The chemical problem at this site on a bacterial ester cyclase was how to grip a surface made largely of loops, where methionine, leucine and proline side chains lay among exposed backbone groups. An antibody Fv had to cover the greasy parts while finding partners for the polar ones. Nothing was tested at the bench, and all structures and changes in binding described here were computed.

Target sequence: MTVETIERQAAIVTGPVITRRGASVGGGIMCLGVATMDPVEVMRRFVEQFQSEGKTEVAEELLADDFVDHCPMPGMGTDRNAVMQLFAMLRGAIPDLHVTIQRQFADGDRVATYKTFSGTHKGTFLGIPATGNSVNFDVIDIVRVTDGKMREHWNGVDSATLMQQLGVAG

Starting Fv: VH: QVQLVQSGAEVKKPGESLKISCKGSGYSFTSYLVGWVRQKPGKGLEWVGIILPSKSLPRYSPSFQGLVTFSADKSSSTAYLQWSSLQASDTAIYYCARIVIKNFIRFIDVWGQGTTVTVSS VL: QSVLTQPPSASGTPGQRVTISCSGGSSDIGGKNVNWYQQLPATAPKLLIYNNNNRASGVSDRFSGSKSGTSASLAISGLQSVDEADYFCAASDPFDGATLFGGGTKLTVL

Predicted starting complex, target first:
Amino acid sequence: MTVETIERQAAIVTGPVITRRGASVGGGIMCLGVATMDPVEVMRRFVEQFQSEGKTEVAEELLADDFVDHCPMPGMGTDRNAVMQLFAMLRGAIPDLHVTIQRQFADGDRVATYKTFSGTHKGTFLGIPATGNSVNFDVIDIVRVTDGKMREHWNGVDSATLMQQLGVAG
Amino acid sequence: QVQLVQSGAEVKKPGESLKISCKGSGYSFTSYLVGWVRQKPGKGLEWVGIILPSKSLPRYSPSFQGLVTFSADKSSSTAYLQWSSLQASDTAIYYCARIVIKNFIRFIDVWGQGTTVTVSS
Amino acid sequence: QSVLTQPPSASGTPGQRVTISCSGGSSDIGGKNVNWYQQLPATAPKLLIYNNNNRASGVSDRFSGSKSGTSASLAISGLQSVDEADYFCAASDPFDGATLFGGGTKLTVL
Repeated sequence: MTVETIERQAAIVTGPVITRRGASVGGGIMCLGVATMDPVEVMRRFVEQFQSEGKTEVAEELLADDFVDHCPMPGMGTDRNAVMQLFAMLRGAIPDLHVTIQRQFADGDRVATYKTFSGTHKGTFLGIPATGNSVNFDVIDIVRVTDGKMREHWNGVDSATLMQQLGVAG
Repeated sequence: QVQLVQSGAEVKKPGESLKISCKGSGYSFTSYLVGWVRQKPGKGLEWVGIILPSKSLPRYSPSFQGLVTFSADKSSSTAYLQWSSLQASDTAIYYCARIVIKNFIRFIDVWGQGTTVTVSS
Repeated sequence: QSVLTQPPSASGTPGQRVTISCSGGSSDIGGKNVNWYQQLPATAPKLLIYNNNNRASGVSDRFSGSKSGTSASLAISGLQSVDEADYFCAASDPFDGATLFGGGTKLTVL
């Protein structure tokens, strides 16, 4: 599925934001509860601060202890530690990895993100030696986000494009 | 129809050099990694490493780093495994292998017939 | 260090079902795909099973693979004398792509 095709078919979803508001007292503000971060904002922070900028503390904050990846990288686990391991491997192979959000929307507690991974293949990936080739491939994922935490993940990856860019048939 | 055909058996003395070949046919040679696997007499399979033929980029198992050299010739669809100085402990059968990566899953789908290398004084 | 563990031998009589195990630590085989190779006497290995349970093209449906946690299994039903061979499991490290083989299981058909 191409970026153009996804954009033409995507619907802008403006679902309710589940937040908890504080109370105001007198001339100051006293918050009686902690507002949970918007599911879309959770995923924006995860993509921009962790996937693109490599801030592992953000992933540790945003991934739930019971997080499950339903579409794991083969040879890796399905838990939050597997996410950390995957991105450590990706940054080792693509030190200049950058992730651009193309489209993002929510339906209730599920956030869909269409994003593009880009960079330069400068380290081993899946046993493929560093080629120096540019990579640019698309990912669509869906993440269930509750109480400001990522709970479940599904994705589709344009793996054929990536393998071709790495110099092998995919 | 996909085949990997290896060069014939070799009998060598310690200290001699050797280059064995693996010719791929029936597929796009440059589109697949070529793996090398060693099997000593009466023993199991050992990973030696891989080469990406399109760029002639090798990657060696740590146990073999500095002991062997991989190369590839795109025009003849042939991969090579080479020693500059053989040791008796190099006596083994050496297999080449076509490595497939499908949906990020790696496996060997085609093996060469093997090249027996015997190193003895 | 860590290698995939297989029993060094297995046996059965014609018509029986035999299983061959392959195990390792969670980092060796846990979330990893497992492949199985058959090596008939004096021949090159041949792919039987890839990605835990997919039969390679041309492989009899008497062969099946499974994986649970840190253990994988190859099962051969309707055992035949031609199944007498060495069987190897393999897993790949997703970081560096090195292939980790099991020690092999020699199957004898009695």

Numbering runs sequentially along each chain, without an antibody scheme. Binder residues are marked VH or VL, and unmarked residues belong to the target. At the outset, VH Phe104 lay against Met73, Pro74, Leu126, Val157, Ser159, Leu162 and Met163, while VH CDR2 ran along the loop around Pro129. Each step was compared with the best design so far, the reference.

Step 1, VH L33I with VL F95P, left predicted affinity about level. VH Ile33 packed against Val168, which the leucine had only grazed, and VL Pro95 kept the phenylalanine's contact with Met89 but not Met76. VL Asp96 gained a backbone hydrogen bond to Gly127, while VH Arg59 lost its bond to Thr124. Gains and losses may have cancelled, and the starting design remained the reference.

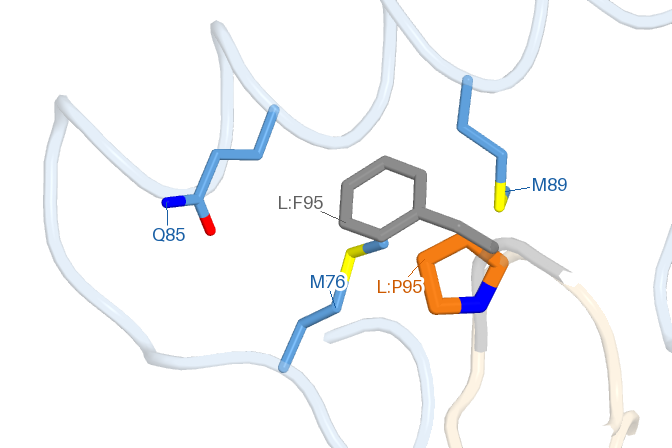
VL F95P beside Met76 and Met89, with the old side chain gray, the new one orange and target residues blue. Throughout, dashed lines are the polar contacts of just the one model drawn; the text follows the consensus of the predictions, so the two can differ.

With VH I101Y/R106L in step 2, predicted affinity fell steeply. VH Ile101 had nestled against Leu126, Ile128 and Met163, and VH Arg106 had hydrogen-bonded to the Leu126 backbone. The variant could not be placed reliably, so crowding of that nonpolar patch by tyrosine was only a possibility.

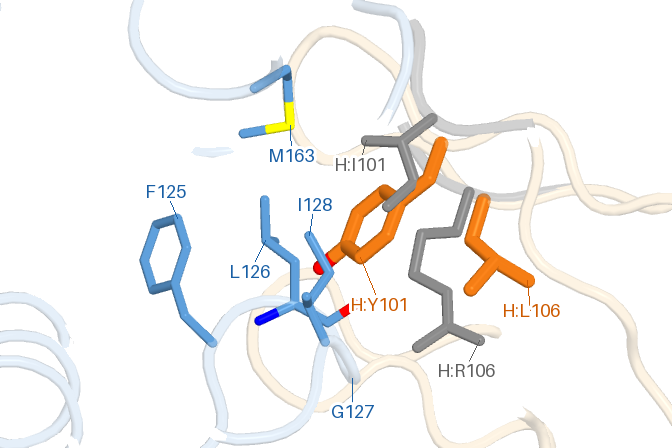
VH I101Y/R106L laid onto the earlier pose, near Leu126, Ile128 and Met163.

Step 3 combined VH N103L with VL G97Q and was far inferior by the score. VH Asn103 had only skirted Pro74, Ser159 and Gly170, and VL Gly97 had brushed Leu126 and Gly127. No dependable pose emerged, and such light contacts did not explain the loss.

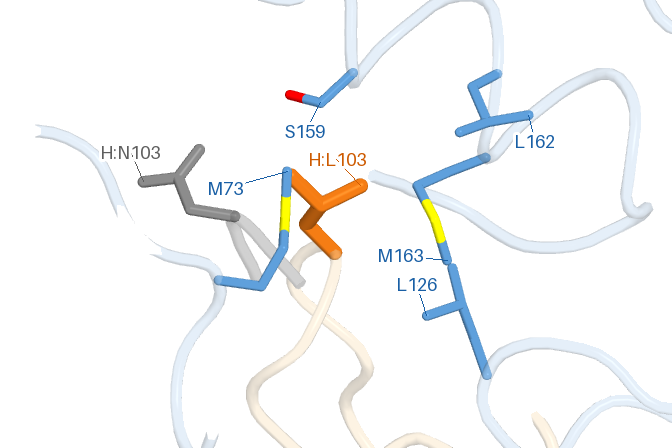
VH N103L near Met73, Ser159 and Leu162.

VH L52Y/R59K, in step 4, was predicted to weaken binding greatly. VH Tyr52 actually engaged more than the leucine had, packing on Thr131, Gly167 and Val168 and hydrogen-bonding to the backbone of Leu166 and Gly167. VH Lys59 still lay against Thr124 but lacked the arginine's hydrogen bond. The added contacts did not translate into a better prediction.

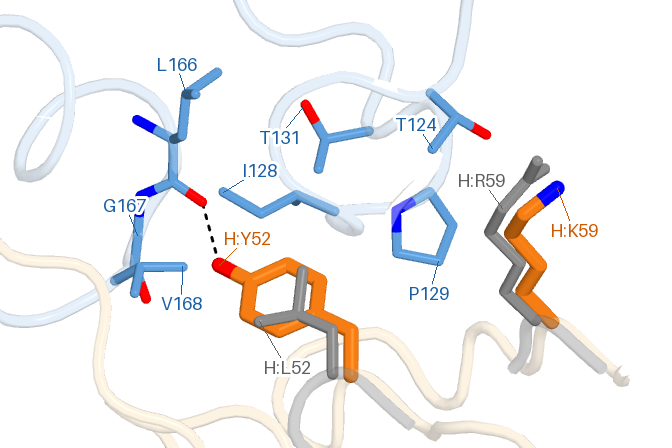
VH L52Y/R59K with Thr124, Thr131, Leu166, Gly167 and Val168.

In step 5, VH S54L/R59Y made no real difference to predicted affinity. VH Leu54 turned a glancing contact with Gly167 into packing. VH Tyr59 left Thr124 and only brushed Pro129, which VH Ice50 no longer packed against. The Thr124 hydrogen bond thus seemed dispensable, or its loss was offset.

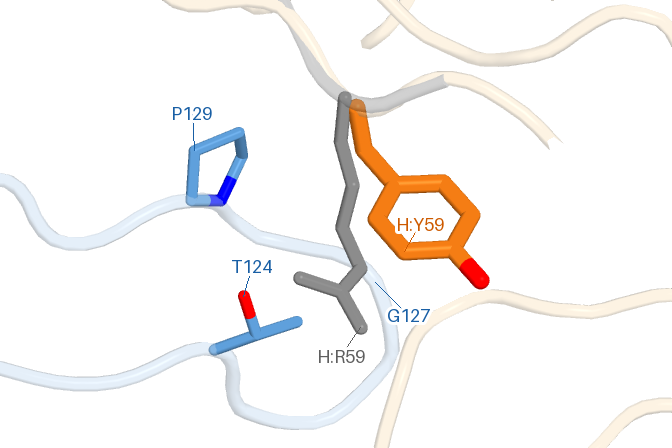
VH R59Y near Thr124 and Pro129.

Predicted affinity decreased in step 6, with VH R59M/R106T. VH Met59 packed on Thr124 and Gly127 without the former hydrogen bond, and the short VH Thr106 scarcely reached Leu126, whose backbone the arginine had bound. Giving up both polar links may have cost more than the packing returned.

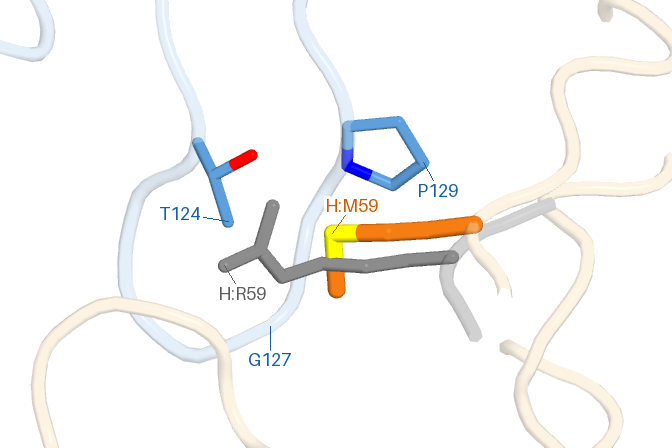
VH R59M beside Thr124 and Gly127.

Step 7 brought VH L57H/R106W and VL G31F, and predicted affinity dropped sharply. VH Leu57 had covered Pro129 and Thr131, VH Arg106 had bonded to Leu126, and VL Gly31 had paired backbone to backbone with Gly75 and Met76. Rings at such close approaches might not have fitted, but there was no trustworthy pose to check.

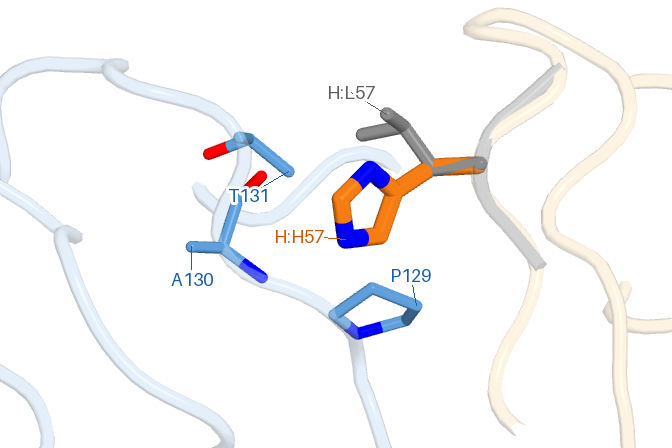
VH L57H superimposed on the earlier pose, beside Pro129 and Thr131.

VH T30I/K55L/F104M ranked far below the reference by the score in step 8, and its placement was uncertain. VH Thr30 had been peripheral, near Gly167, but VH Lys55 had hydrogen-bonded to Asn133 and the Thr131 backbone, which a leucine side chain cannot do. Flexible methionine may also have been a poor substitute for the ring of VH Phe104.

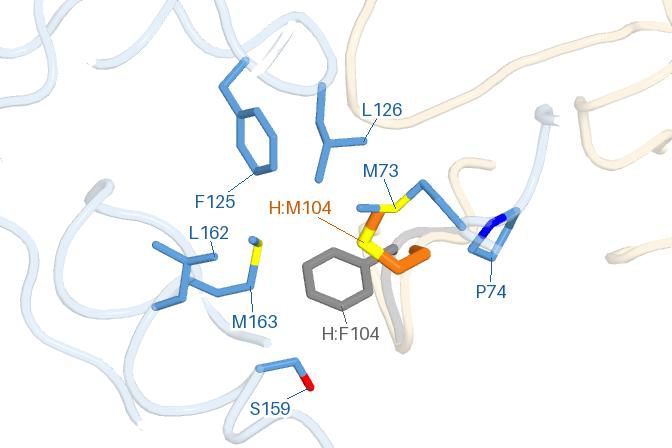
VH F104M laid onto the earlier pose, among Met73, Leu126, Leu162 and Met163.

For step 9, VH L52R with VL G97R, the predicted weakening was again large. VH Leu52 had sat loosely by Ile128, Pro129 and Val168, and VL Gly97 by Leu126. These mostly nonpolar surroundings offered arginine no obvious partner, though without a reliable pose that remained an inference.

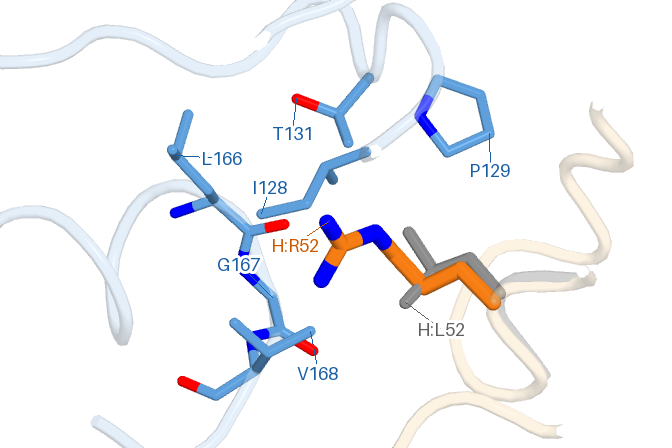
VH L52R superimposed on the earlier pose, near Ile128, Pro129 and Val168.

Step 10, VH L33P/K55R with VL G97S, lowered predicted affinity markedly and left the pose unresolved. Arginine preserved the charge of VH Lys55 but perhaps not its fit to Thr131 and Asn133. Proline at VH position 33, near Ile128, or the loss of a flexible glycine could instead have distorted a loop.

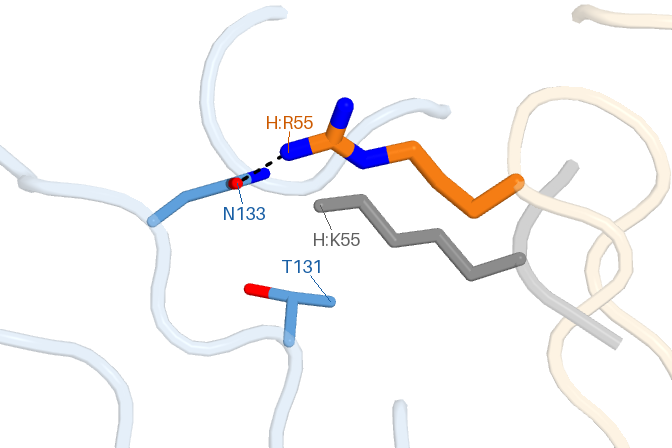
VH K55R beside Thr131 and Asn133.

With VL P94N/D96T in step 11, predicted affinity rose. VL Pro94 had simply rested on Gly75, whereas VL Asn94 hydrogen-bonded to the Pro74 backbone and paired its own backbone with Leu126. Replacing proline frees a backbone NH, and asparagine adds an amide, both plausibly useful against exposed loops. VL Thr96 stayed as marginal as the aspartate, while VH Leu52 and VH Arg59 settled onto Pro129. The pair became the reference.

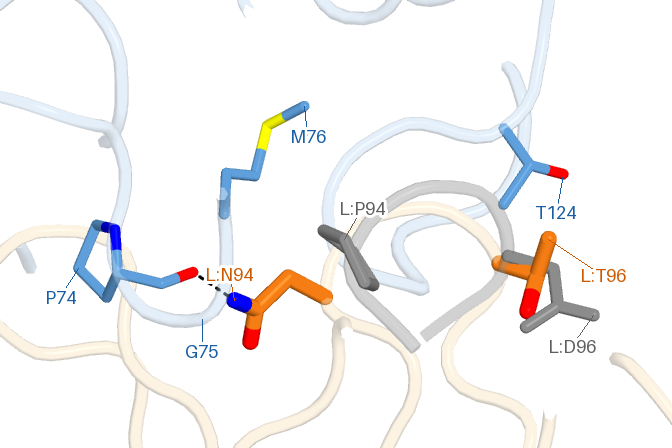
VL P94N/D96T with Pro74, Gly75 and Thr124.

Step 12 added VH S31K/R106L and VL A98D, which were together predicted to strengthen binding. VH Lys31 kept the serine's backbone bond to Ala169, and VL Asp98, like the alanine, made no lasting contact. VH Leu106 gave up the bond to Leu126, and VH Arg59 lost its bond to Thr124, but VH Leu33 now packed on Gly127 and Ile128. The source of the gain was unclear, although the result suggested that VH R106L alone had not caused the fall in step 2. All these swaps were carried forward.

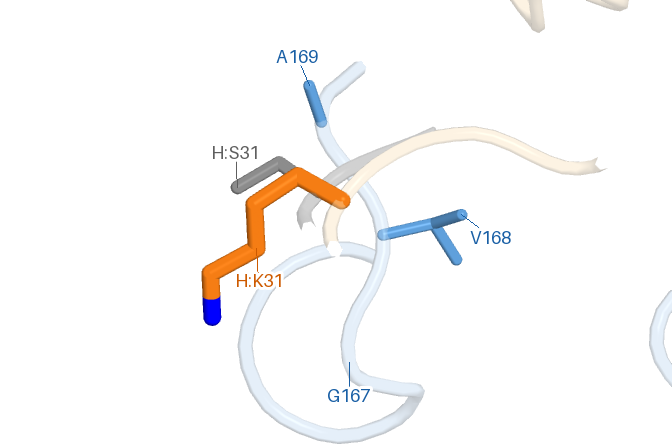
VH S31K near Val168 and Ala169.

VH R59W with VL K32T, step 13, brought a large decrease in predicted affinity. VH Trp59 packed on Pro129 in place of Thr124, and VL Thr32 formed a backbone bond to Gly75, which the lysine had only skimmed. Meanwhile VH Leu33, VH Ile101 and VL Asn94 all lost contacts with Leu126 or Gly127, suggesting a looser hold on that loop.

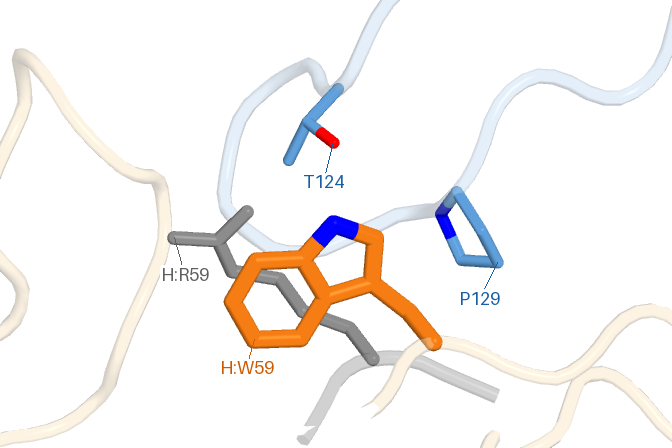
VH R59W near Thr124 and Pro129.

In step 14, VH L52S/F104V with VL G31T was predicted to weaken binding substantially. VH Val104 retained Met73, Pro74 and Leu126 but no longer reached Val157, Ser159, Leu162 or Met163. That uncovered patch was the likeliest cause, though VH Ser52 also withdrew from most of the leucine's loose contacts. VL Thr31, like the glycine by then, merely grazed Gly75.

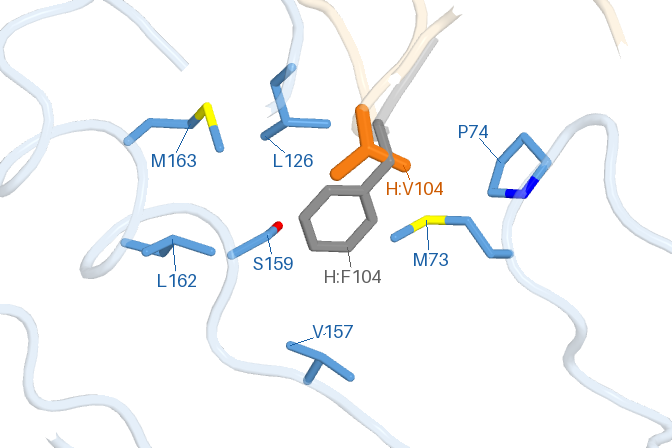
VH F104V among Met73, Leu126, Val157, Leu162 and Met163.

Step 15, VH I50R/I105L with VL F95I, proved much inferior by the score. In the current reference, VL Phe95 spread across Met73, Met76, Leu86, Met89 and Phe125, with backbone bonds to Leu126 and Gly127. The smaller VL Ile95 kept only Met89 and the Gly127 bond. VH Arg50 gained a bond to the Gly127 backbone and VH Leu105 stayed on Pro74, but VH Lys55 lost Asn133. Reduced nonpolar burial probably contributed.

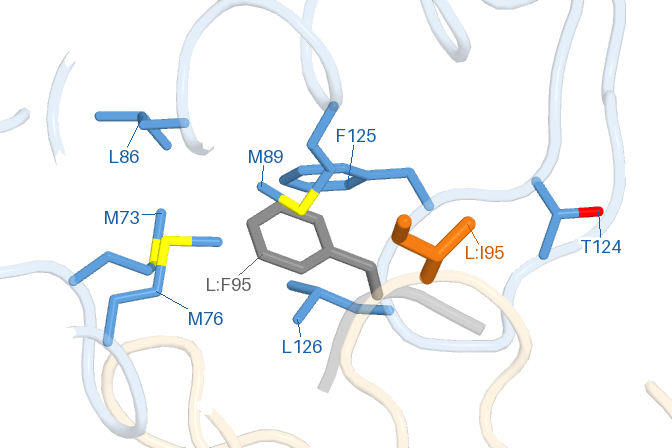
VL F95I with Met73, Met76, Leu86, Met89 and Phe125.

Predicted affinity fell with VH K31F/R59Y in step 16. VH Phe31 kept the backbone bond to Ala169 without gaining any packing for its ring. VH Tyr59 added Pro129 to the arginine's contact with Thr124, while Gly127 passed from VH Leu33 to VH Ile50. These modest shifts gave no clear explanation.

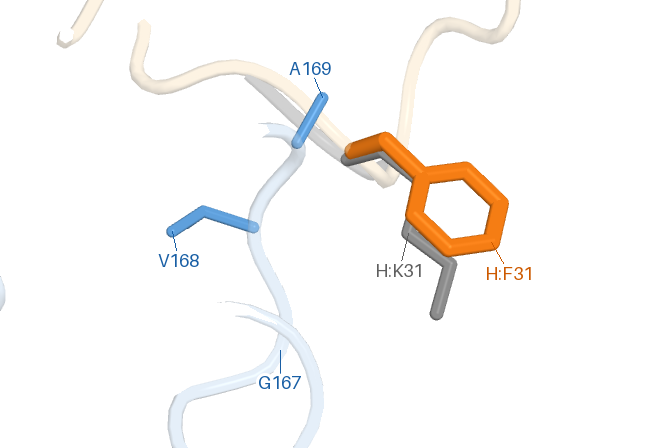
VH K31F near Val168 and Ala169.

Step 17 paired VH I105V with VL N33T, and predicted affinity increased. VH Val105 kept the isoleucine's contact with Pro74, and VL Thr33 now packed there too, where the asparagine had only brushed Gly75. Small branched side chains may have fitted neatly together around the proline ring. VH Leu106 also closed onto Leu126, while VH Arg59 left Thr124. Both swaps were kept.

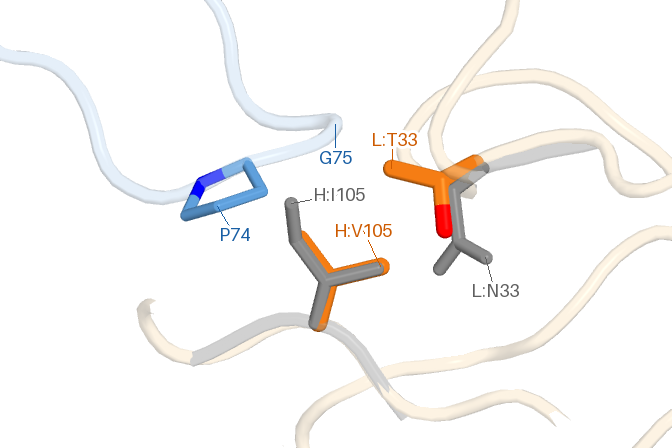
VH I105V and VL N33T beside Pro74 and Gly75.

This design was the best overall, with a confidently modelled interface and a predicted affinity far above the start. It carried VH S31K/I105V/R106L and VL N33T/P94N/D96T/A98D.

Final Fv: VH: QVQLVQSGAEVKKPGESLKISCKGSGYSFTKYLVGWVRQKPGKGLEWVGIILPSKSLPRYSPSFQGLVTFSADKSSSTAYLQWSSLQASDTAIYYCARIVIKNFVLFIDVWGQGTTVTVSS VL: QSVLTQPPSASGTPGQRVTISCSGGSSDIGGKTVNWYQQLPATAPKLLIYNNNNRASGVSDRFSGSKSGTSASLAISGLQSVDEADYFCAASDNFTGDTLFGGGTKLTVL

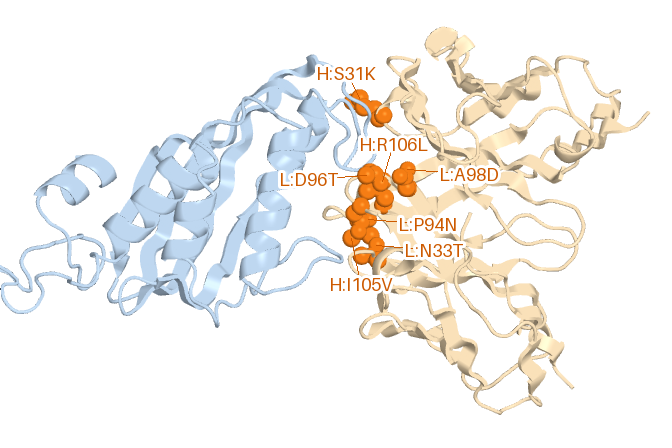
The final complex, with the target pale blue, the binder pale orange and side chains that differ from the start as orange spheres.

Because swaps always came in groups, the lessons for single positions remained inferences. The predictions favored a nonpolar core, with phenylalanine at VH 104 spanning Met73, Leu126 and Met163, and aliphatic side chains at VH 33, 101 and 106 along Leu126 to Ile128. VL Phe95 covered Met89 and Phe125, although proline had been tolerated there early on. Around Pro74, they favored compact residues at VH 105 and VL 33, plus a hydrogen-bond donor at VL 94. VH Lys55 against Thr131 and Asn133, VH Leu57 on Pro129 and the VH 31 backbone against Ala169 held the edges, while the arginine hydrogen bonds from VH 59 and 106 proved expendable.

The predictions disfavored every combination that replaced VH Phe104, VH Leu52, VH Lys55 or VL Gly97, and most that introduced new aromatic bulk. The designs they preferred kept the hydrophobic core and refined its rim with modestly sized side chains suited to the target's loops.